The target is an SRPBCC family protein from the Terrabacteria group.

Target sequence: MSIDIDAPPEAVWPYLVEPEKTMEWFTALKRFDWTSEPGGVGSTFYWLEEASGRQFNINFETTEWEPNRVFAYRMTDGDFFKSYDERWTIDEIPGGCRFTFNDHIVFPYGPIGWIIGYFAARNAATEGAEIRENLKRIVEAEAN

Starting minibinder: PVTKKVRLVPDEDDEDNMLVRFEISDEDSEDANEIIEIVVPGLKKASEKTKRKVYNAAKAVAAA

The two are predicted to dock like this:
Amino acid sequence: MSIDIDAPPEAVWPYLVEPEKTMEWFTALKRFDWTSEPGGVGSTFYWLEEASGRQFNINFETTEWEPNRVFAYRMTDGDFFKSYDERWTIDEIPGGCRFTFNDHIVFPYGPIGWIIGYFAARNAATEGAEIRENLKRIVEAEAN
Amino acid sequence: PVTKKVRLVPDEDDEDNMLVRFEISDEDSEDANEIIEIVVPGLKKASEKTKRKVYNAAKAVAAA
């Protein structure tokens, strides 16, 4: 799931890794706190993420870190999800960059997990596109 | 536009369970960009008829 942004990778990167900037475009994210020194493989952080009107606590560990190119992470502990892996990439292209969002999320068994998981599967394309358009708009406004 | 593929896959954490896997990707992509999975207890040992019912229900969700 990708979007082209008319700005260099360096303009996008802060919006992936700086909590206040990440929360400007990733509206489901209600808190983002680094719990180690920020950045680098093995660094850790915390999210409070909202889905279907409910808020979930998630602790992550960084699995890939290449400034201006790759930020990947996996859940180490949380109060809802069975697993949660994400990889954000920025690729240089003529005239700007391409942001790509890859995830692998496993919802737990039970009525809440089933309802939220199936709703997420139904709406992922629309909600994902809206969030990526937010990132594009914000970054391009800052760069110009 | 996006494509949504549905599969039943084994749960590596439990010998009795399967996952309903939704793979959401851009139309021209060979790789899934988003994978959403839901645990279905006991499905690995269920009849083929039951597995088909679960699969068909998931297909309906993906099509909505």
């Amino acid at each position: 799931m990708s979007i082209d942004i008319d700005a260099p990778p360096e303009a996008v990167w802060p919006y992936l890794v700086e909590p206040e900037k990440t929360m400007e475009w990733f509206t489901a994210l209600k808190r983002f706190d680094w719990t180690s020194e920020p950045g680098g493989v093995g660094s850790t952080f915390y999210w409070l993420e909202e889905a279907s009107g409910r808020q979930f606590n998630i602790n992550f560990e960084t699995t890939e870190w290449e400034p201006n190119r790759v930020f990947a992470y996996r859940m180490t502990d949380g109060d809802f999800f069975k697993s949660y892996d994400e990889r954000w990439t920025i690729d240089e292209i003529p005239g700007g960059c391409r942001f790509t969002f890859n995830d692998h999320i496993v919802f737990p068994y039970g009525p809440i997990g089933w309802i939220i998981g199936y709703f997420a599967a139904r709406n992922a394309a629309t909600e994902g596109a809206e969030i990526r358009e937010n990132l594009k708009r914000i970054v391009e406004a800052e760069a110009n | 536009p996006v494509t949504k593929k549905v599969r039943l896959v084994p749960d590596e954490d439990d010998e009795d369970n399967m996952l309903v896997r939704f793979e959401i990707s851009d139309e021209d992509s060979e790789d899934a960009n988003e994978i959403i999975e839901i645990v279905v207890p006991g499905l690995k040992k269920a009849s083929e008829k039951t597995k088909r019912k679960v699969y068909n229900a998931a297909k309906a969700v993906a099509a909505a």

All structures and binding effects here are computed rather than measured, and they could be mistaken.

## Round 1: D26E, E34I, V39P

Q: On the binder's strands, Asp26 touches target Met1, Glu34 touches target Met1, Phe101 and Asp103, and Val39 touches target Lys82 and Tyr109. What do these replacements do?

A: They are predicted to strengthen binding, and all carry forward. Glu26 hydrogen-bonds to the target's Ser2 backbone. Ile34 packs against target Met1, Asp103 and Ala124, probably relieving repulsion between neighboring acids. Pro39 nestles against the target's Phe107–Tyr109 loop and makes a backbone hydrogen bond to its Trp114.

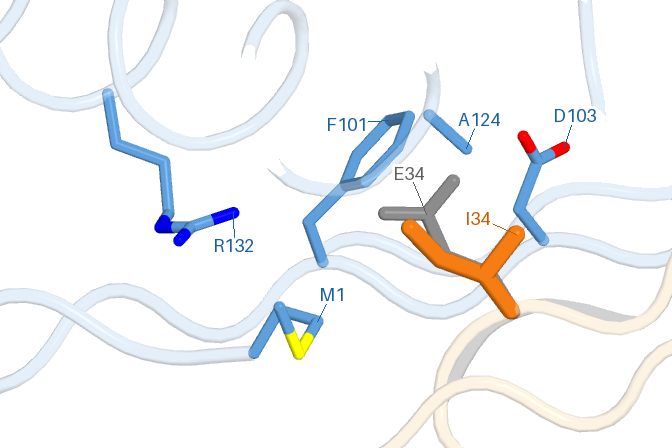
E34I beside target Met1, Asp103 and Ala124, with the old side chain gray, the new one orange and target residues blue. Only one of the repeated predictions is pictured each time, with dashes for its possible hydrogen bonds; the text follows the consensus of the predictions, so the two can differ.

## Round 2: K4L, D13E, I34A

Q: Binder Lys4 hydrogen-bonds to the target's Arg122 backbone, Asp13 forms a salt bridge with target Lys82, and Ile34 packs near target Met1. What happens when all three change?

A: Predicted binding weakens sharply. Both polar links disappear, and Ala34 only grazes target Asp103. Any of these losses could contribute.

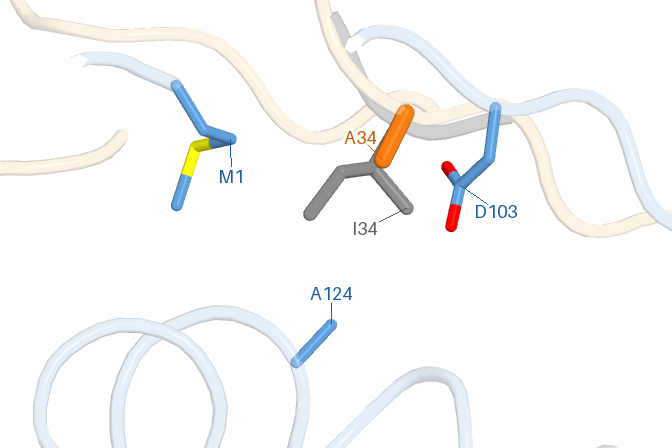
I34A with target Met1, Asp103 and Ala124.

## Round 3: P10A, S29A, N33S

Q: Binder Pro10 and Ser29 make no steady target contact, while Asn33 hydrogen-bonds to target Met1, Asn102 and Asp103. How do the replacements fare?

A: They are predicted to be tolerated, without a gain, and are not kept. Ser33 retains the Met1 and Asp103 bonds, suggesting that the Asn102 bond is dispensable.

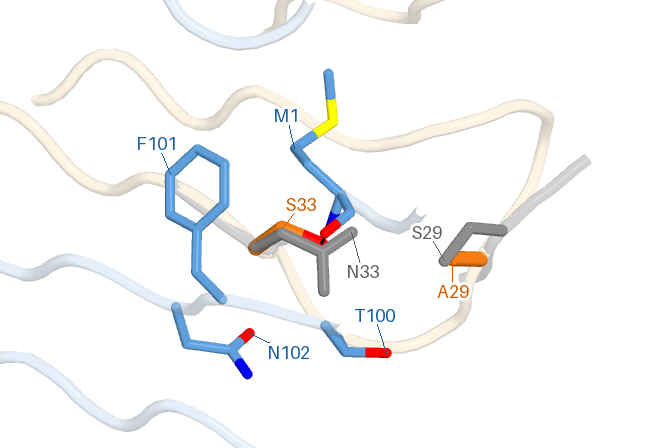
N33S and S29A, with target Met1 and Asn102.

## Round 4: I35T, K45G, A58L

Q: Binder Ile35 pairs with the backbone of target Asp103 and Ile105 and rests on His104. Lys45 has no steady contact, and helix residue Ala58 brushes target Tyr118. What follows?

A: The set is predicted to be very damaging. Thr35 keeps the pairing, but binder Phe22 and Ile38 lose their packing on target Tyr118. Perhaps the larger Leu58 or flexible Gly45 shifts the binder's fold.

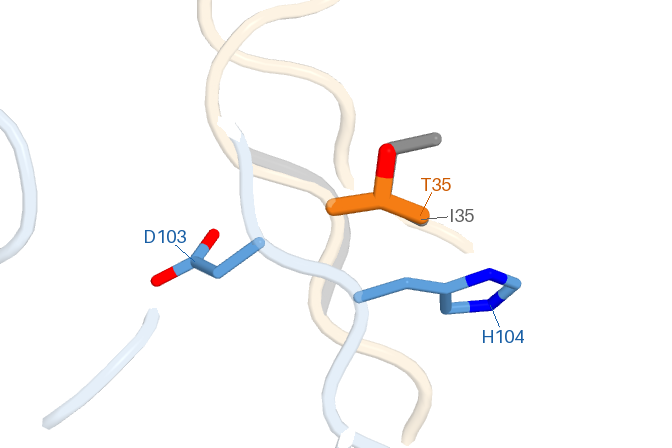
I35T with target Asp103 and His104.

## Round 5: D11A, E26I, E37D

Q: Binder Asp11 forms a salt bridge with target Lys82, Glu26 bonds to target Ser2, and Glu37 both hydrogen-bonds to target His104 and packs on it. What is the effect?

A: Binding is predicted to weaken. The salt bridge and Ser2 bond go. The shorter Asp37 still bonds to His104 but stops packing against it, so reach may matter here.

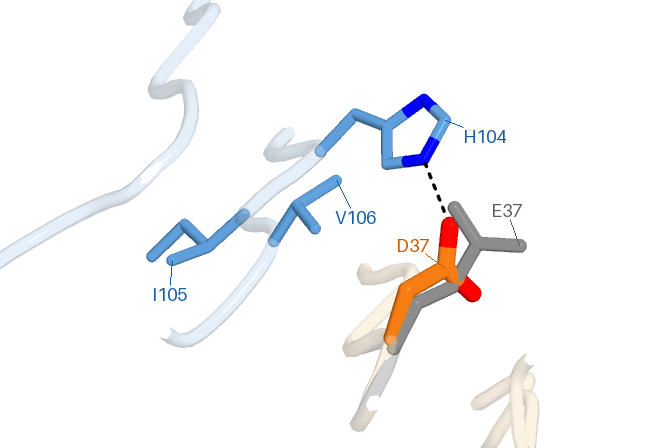
E37D with target His104, Ile105 and Val106.

## Round 6: T3K, E12P, E15P, S29A

Q: Binder Thr3 lies on a strand, and Glu12, Glu15 and Ser29 in loops, all without steady target contact. Does replacing them matter?

A: The change is predicted to be advantageous, and all four join the best design so far. The new residues make no steady contact either, though binder Asp13 regains packing on target Lys82. The prolines may stiffen its loop, and removing two acids may ease repulsion there, but the contacts alone explain little.

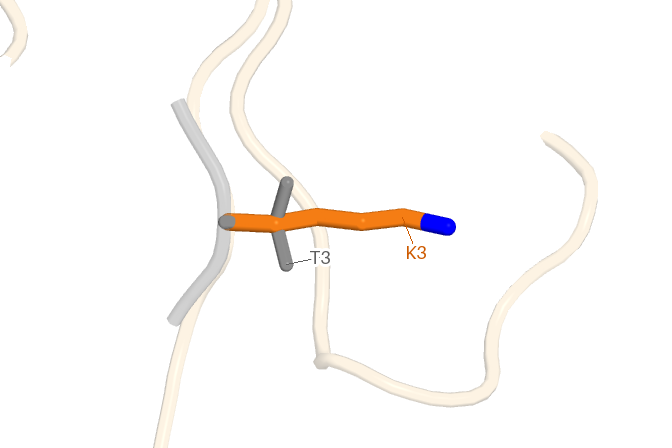
T3K, with no target residue close enough to draw.

## Round 7: K4Q, F22N, I36V, P39Y

Q: Binder Lys4 bonds to target Arg122, Phe22 packs on target Tyr118 and Ala121, Ile36 on target Phe107, Ala120 and Ala121, and Pro39 on the target's Phe107–Tyr109 loop. How does this combination do?

A: It is predicted to weaken binding greatly. Gln4 and Asn22 only skim target Ala121, Val36 holds just Phe107, and Tyr39 loses proline's bond to target Trp114. Reduced hydrophobic cover of the target helix is a likely contributor.

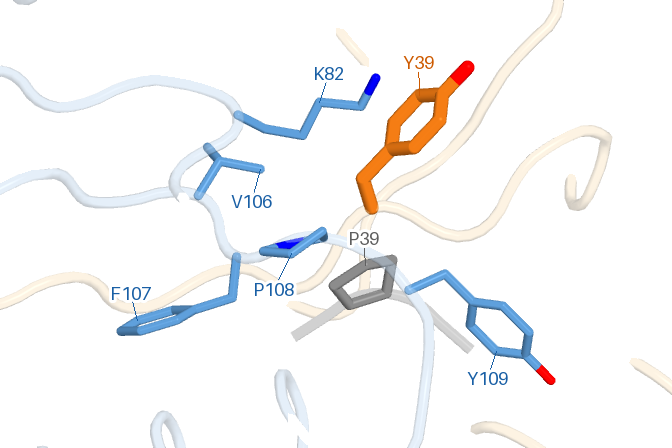
P39Y with target Lys82 and the Phe107–Tyr109 loop.

## Round 8: D14V, E26Y, N33K, P39F

Q: Binder Asp14 grazes target Tyr109, Glu26 and Asn33 hold the target's N-terminus, and Pro39 links to target Phe107 and Trp114. What do larger or greasier residues bring?

A: A large drop in predicted binding. Tyr26 trades the Ser2 bond for one to target Arg132, and Lys33 releases target Met1. Phe39 reaches target Lys82 but gives up Phe107 and Trp114, suggesting that an aromatic ring fits this spot poorly.

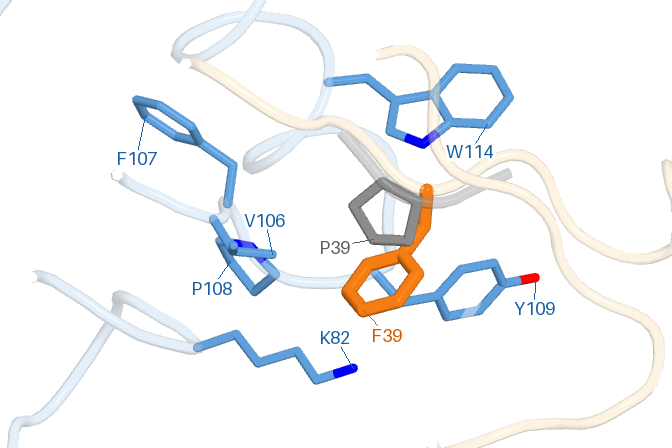
P39F with target Lys82, Phe107, Tyr109 and Trp114.

## Round 9: D14N, E26D, N33S

Q: Binder Asp14 sits lightly against target Tyr109, Glu26 contacts target Met1 and Ser2, and Asn33 bonds to target Met1, Asn102 and Asp103. What about small polar replacements?

A: Predicted binding is essentially unchanged, and the best design so far stands. Asp26 keeps the Ser2 bond and Ser33 the Met1 bond, so either size seems adequate at both positions.

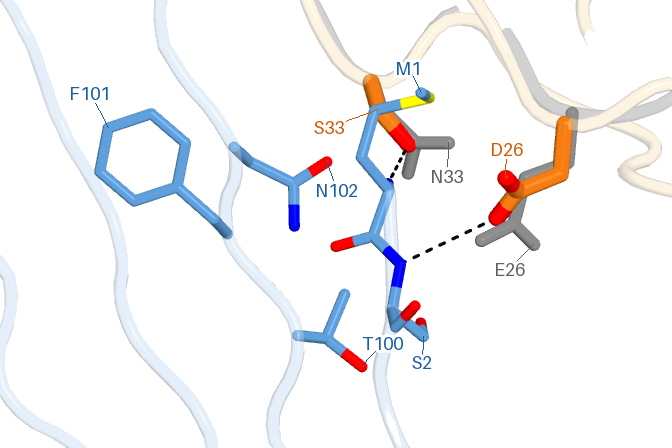
N33S and E26D with target Met1, Ser2 and Asn102.

## Round 10: F22M, I35Y, E37H, P39Y

Q: Binder Phe22 covers target Tyr118 and Ala121, while Ile35, Glu37 and Pro39 run along the target from Asp103 to Tyr109. What comes of replacing them together?

A: The result is predicted to be severely damaging. No reliable bound arrangement emerges, so contacts cannot explain it. Three bulky rings on the pairing strand may crowd the interface.

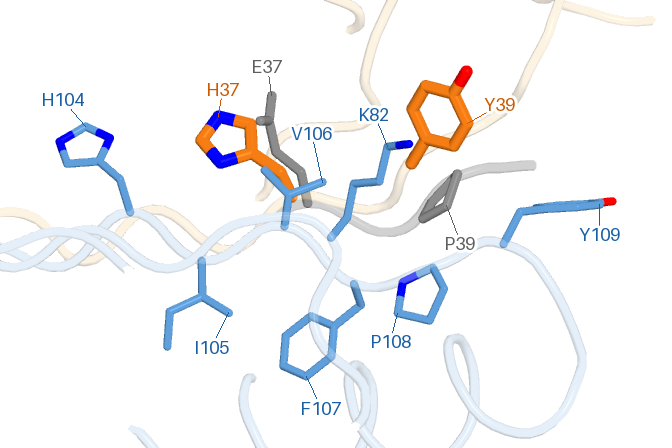
E37H and P39Y with target Lys82 and His104 through Tyr109.

## Round 11: E26M, N33D, I34T, E37Q

Q: Binder Glu26, Asn33 and Ile34 all touch target Met1, and Glu37 lies against target His104 and Val106. How does this set compare?

A: It is predicted to weaken binding. Met26 loses the bond to target Ser2, Thr34 bonds to target Asp103 but leaves Met1, and Gln37 stops packing on His104. Asp33 loses its hydrogen bonds, possibly repelled by Asp103.

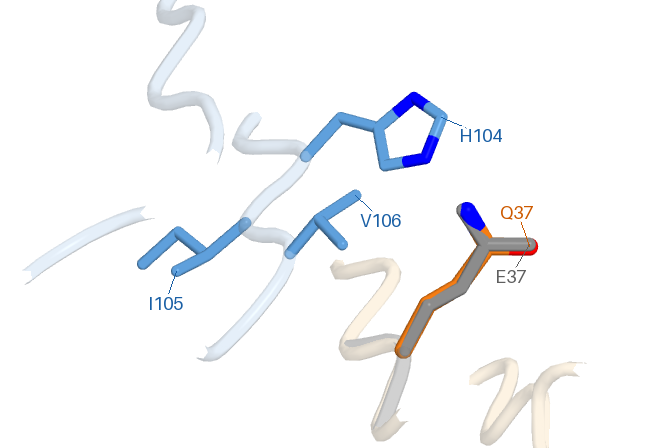
E37Q with target His104, Ile105 and Val106.

## Round 12: N17D, V20I, I38F, V40I

Q: Binder Asn17 bonds to target Tyr109, Val20 brushes target Tyr118, and Val40 has no steady contact. Ile38 packs among target Phe107, Trp114, Gly117 and Tyr118. What changes?

A: Predicted binding falls steeply. Asp17 keeps its bond and Ile40 gains target Trp114, but Phe38 and binder Pro39 both lose target Phe107. The ring may be too large for the space between the target's loop and helix.

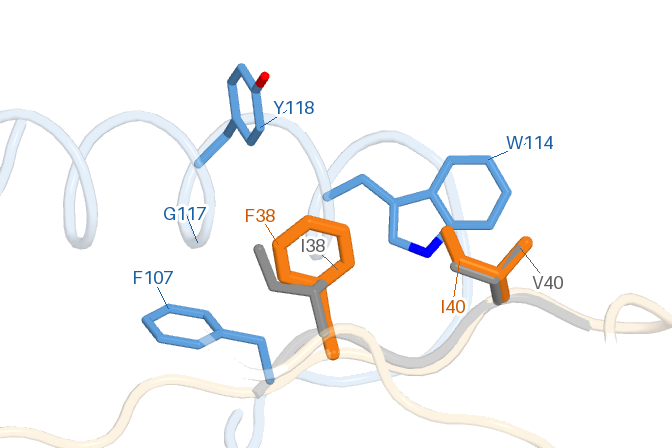
I38F and V40I with target Phe107, Trp114, Gly117 and Tyr118.

## Round 13: A32L, I36V, A64M

Q: Binder Ala32 grazes target Asn102, Ile36 packs on target Phe107, Ala120 and Ala121, and the terminal Ala64 touches target Arg122. What does resizing them do?

A: It is predicted to be damaging. Leu32 and Met64 find no new partners, Val36 misses Ala120, and binder Val61 slips off Arg122. As in round 7, valine seems a little short here.

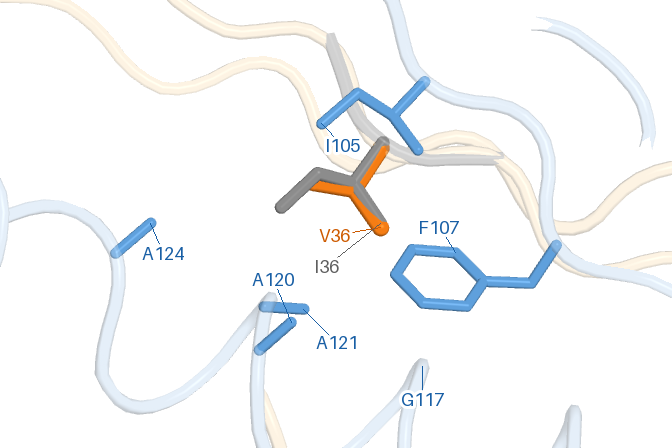
I36V with target Phe107, Ala120 and Ala121.

## Round 14: E26D, I34E, P39V

Q: Binder Glu26 bonds to target Ser2, Ile34 packs on target Met1, Asp103 and Ala124, and Pro39 engages target Phe107–Tyr109 and Trp114. What if the starting residues return?

A: Binding is predicted to weaken substantially. Glu34 again puts negative charge beside Asp103, and Val39 loses Pro108 and Trp114. Since round 9 tolerates Asp26, position 34, position 39 or both are probably responsible.

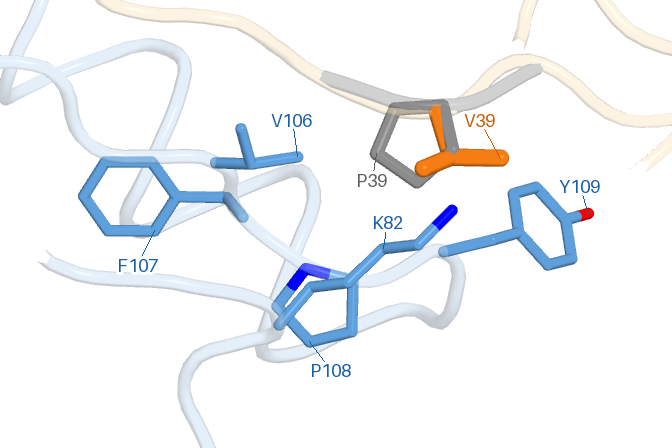
P39V with target Lys82 and the Phe107–Tyr109 loop.

## Round 15: E23I, E26D, I38F

Q: Binder Glu23 has no steady contact, Glu26 holds target Met1 and Ser2, and Ile38 sits between target Phe107 and the Trp114–Tyr118 helix segment. Where do these replacements lead?

A: They are predicted to be highly damaging. Asp26 keeps its contacts, but Phe38 loses Phe107 and Tyr118, and binder Phe22 also leaves Tyr118. Together with round 12, this points to a poor fit for Phe38, though Ile23 may contribute.

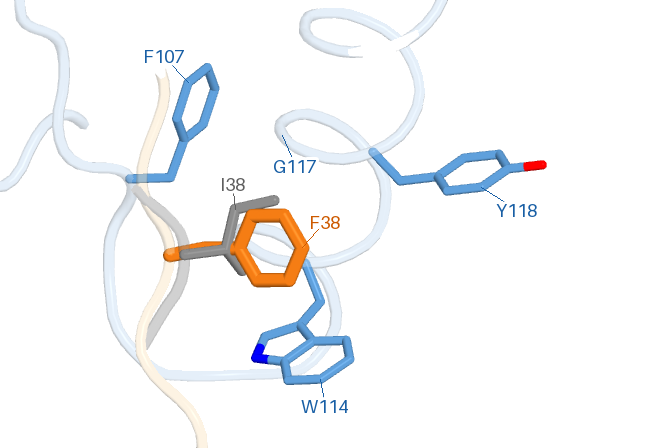
I38F with target Phe107, Trp114, Gly117 and Tyr118.

## Round 16: V20T, F22A, I24V, I35F

Q: Binder Val20, Phe22 and Ile24 face the target's Tyr118–Ala125 helix segment, with Phe22 packing most closely, and Ile35 rests on target His104. What is the outcome?

A: Predicted binding is much weaker, and the model cannot place the binder with confidence. Stripping away Phe22's ring or crowding position 35 could be responsible, but there are no contacts to tell them apart.

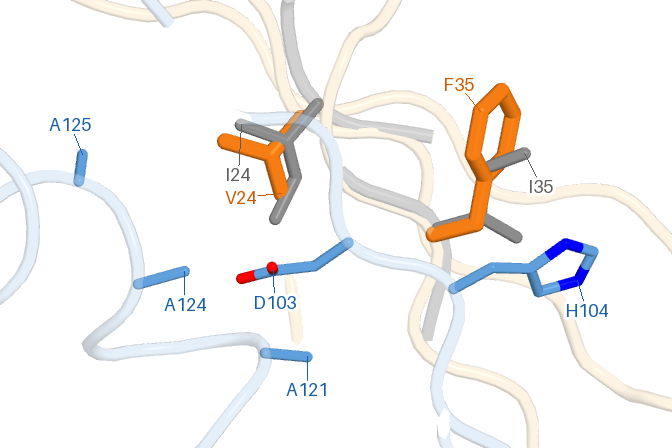
I35F and I24V with target His104, Ala121, Ala124 and Ala125.

## What this target wants

The best design overall comes from round 6 and carries T3K, E12P, E15P, D26E, S29A, E34I and V39P. It is predicted to bind far better than the start, with a confidently modelled interface.

Final sequence: PVKKKVRLVPDPDDPDNMLVRFEISEEDAEDANIIIEIPVPGLKKASEKTKRKVYNAAKAVAAA

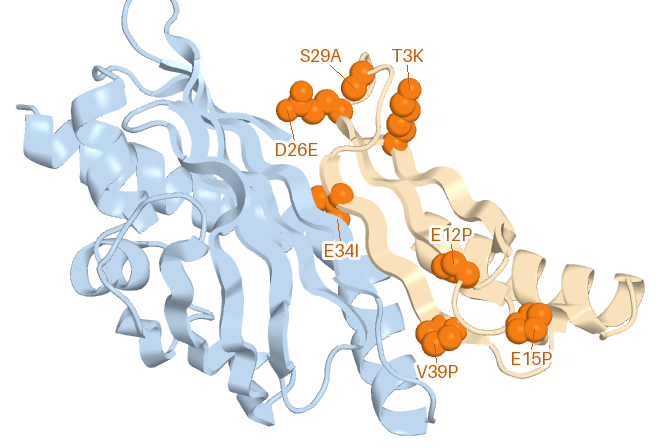
The final complex, with the target pale blue, the binder pale orange and side chains that differ from the start as orange spheres.

The predictions favor a binder strand whose residues 33, 35 and 37 pair with the target's backbone from Asp103 to Phe107. Along it, they favor isoleucine at 34, 36 and 38 for hydrophobic packing, Ile35 and Glu37 against target His104, and compact Pro39 at the target's loop. Binder Phe22 and Val61 cover target Tyr118.

Around the edges, they favor binder Lys4 reaching the target's Arg122 backbone, Asp11 and Asp13 by target Lys82, and prolines at 12 and 15. Near the target's N-terminus, Asp or Glu suits binder position 26, and Asn or Ser suits 33.

They disfavor acids at binder positions 33 and 34 beside target Asp103, aromatic rings at 35, 38 and 39, and smaller side chains at 22, 34 and 36. Because every round combines replacements, each single-position preference remains an inference.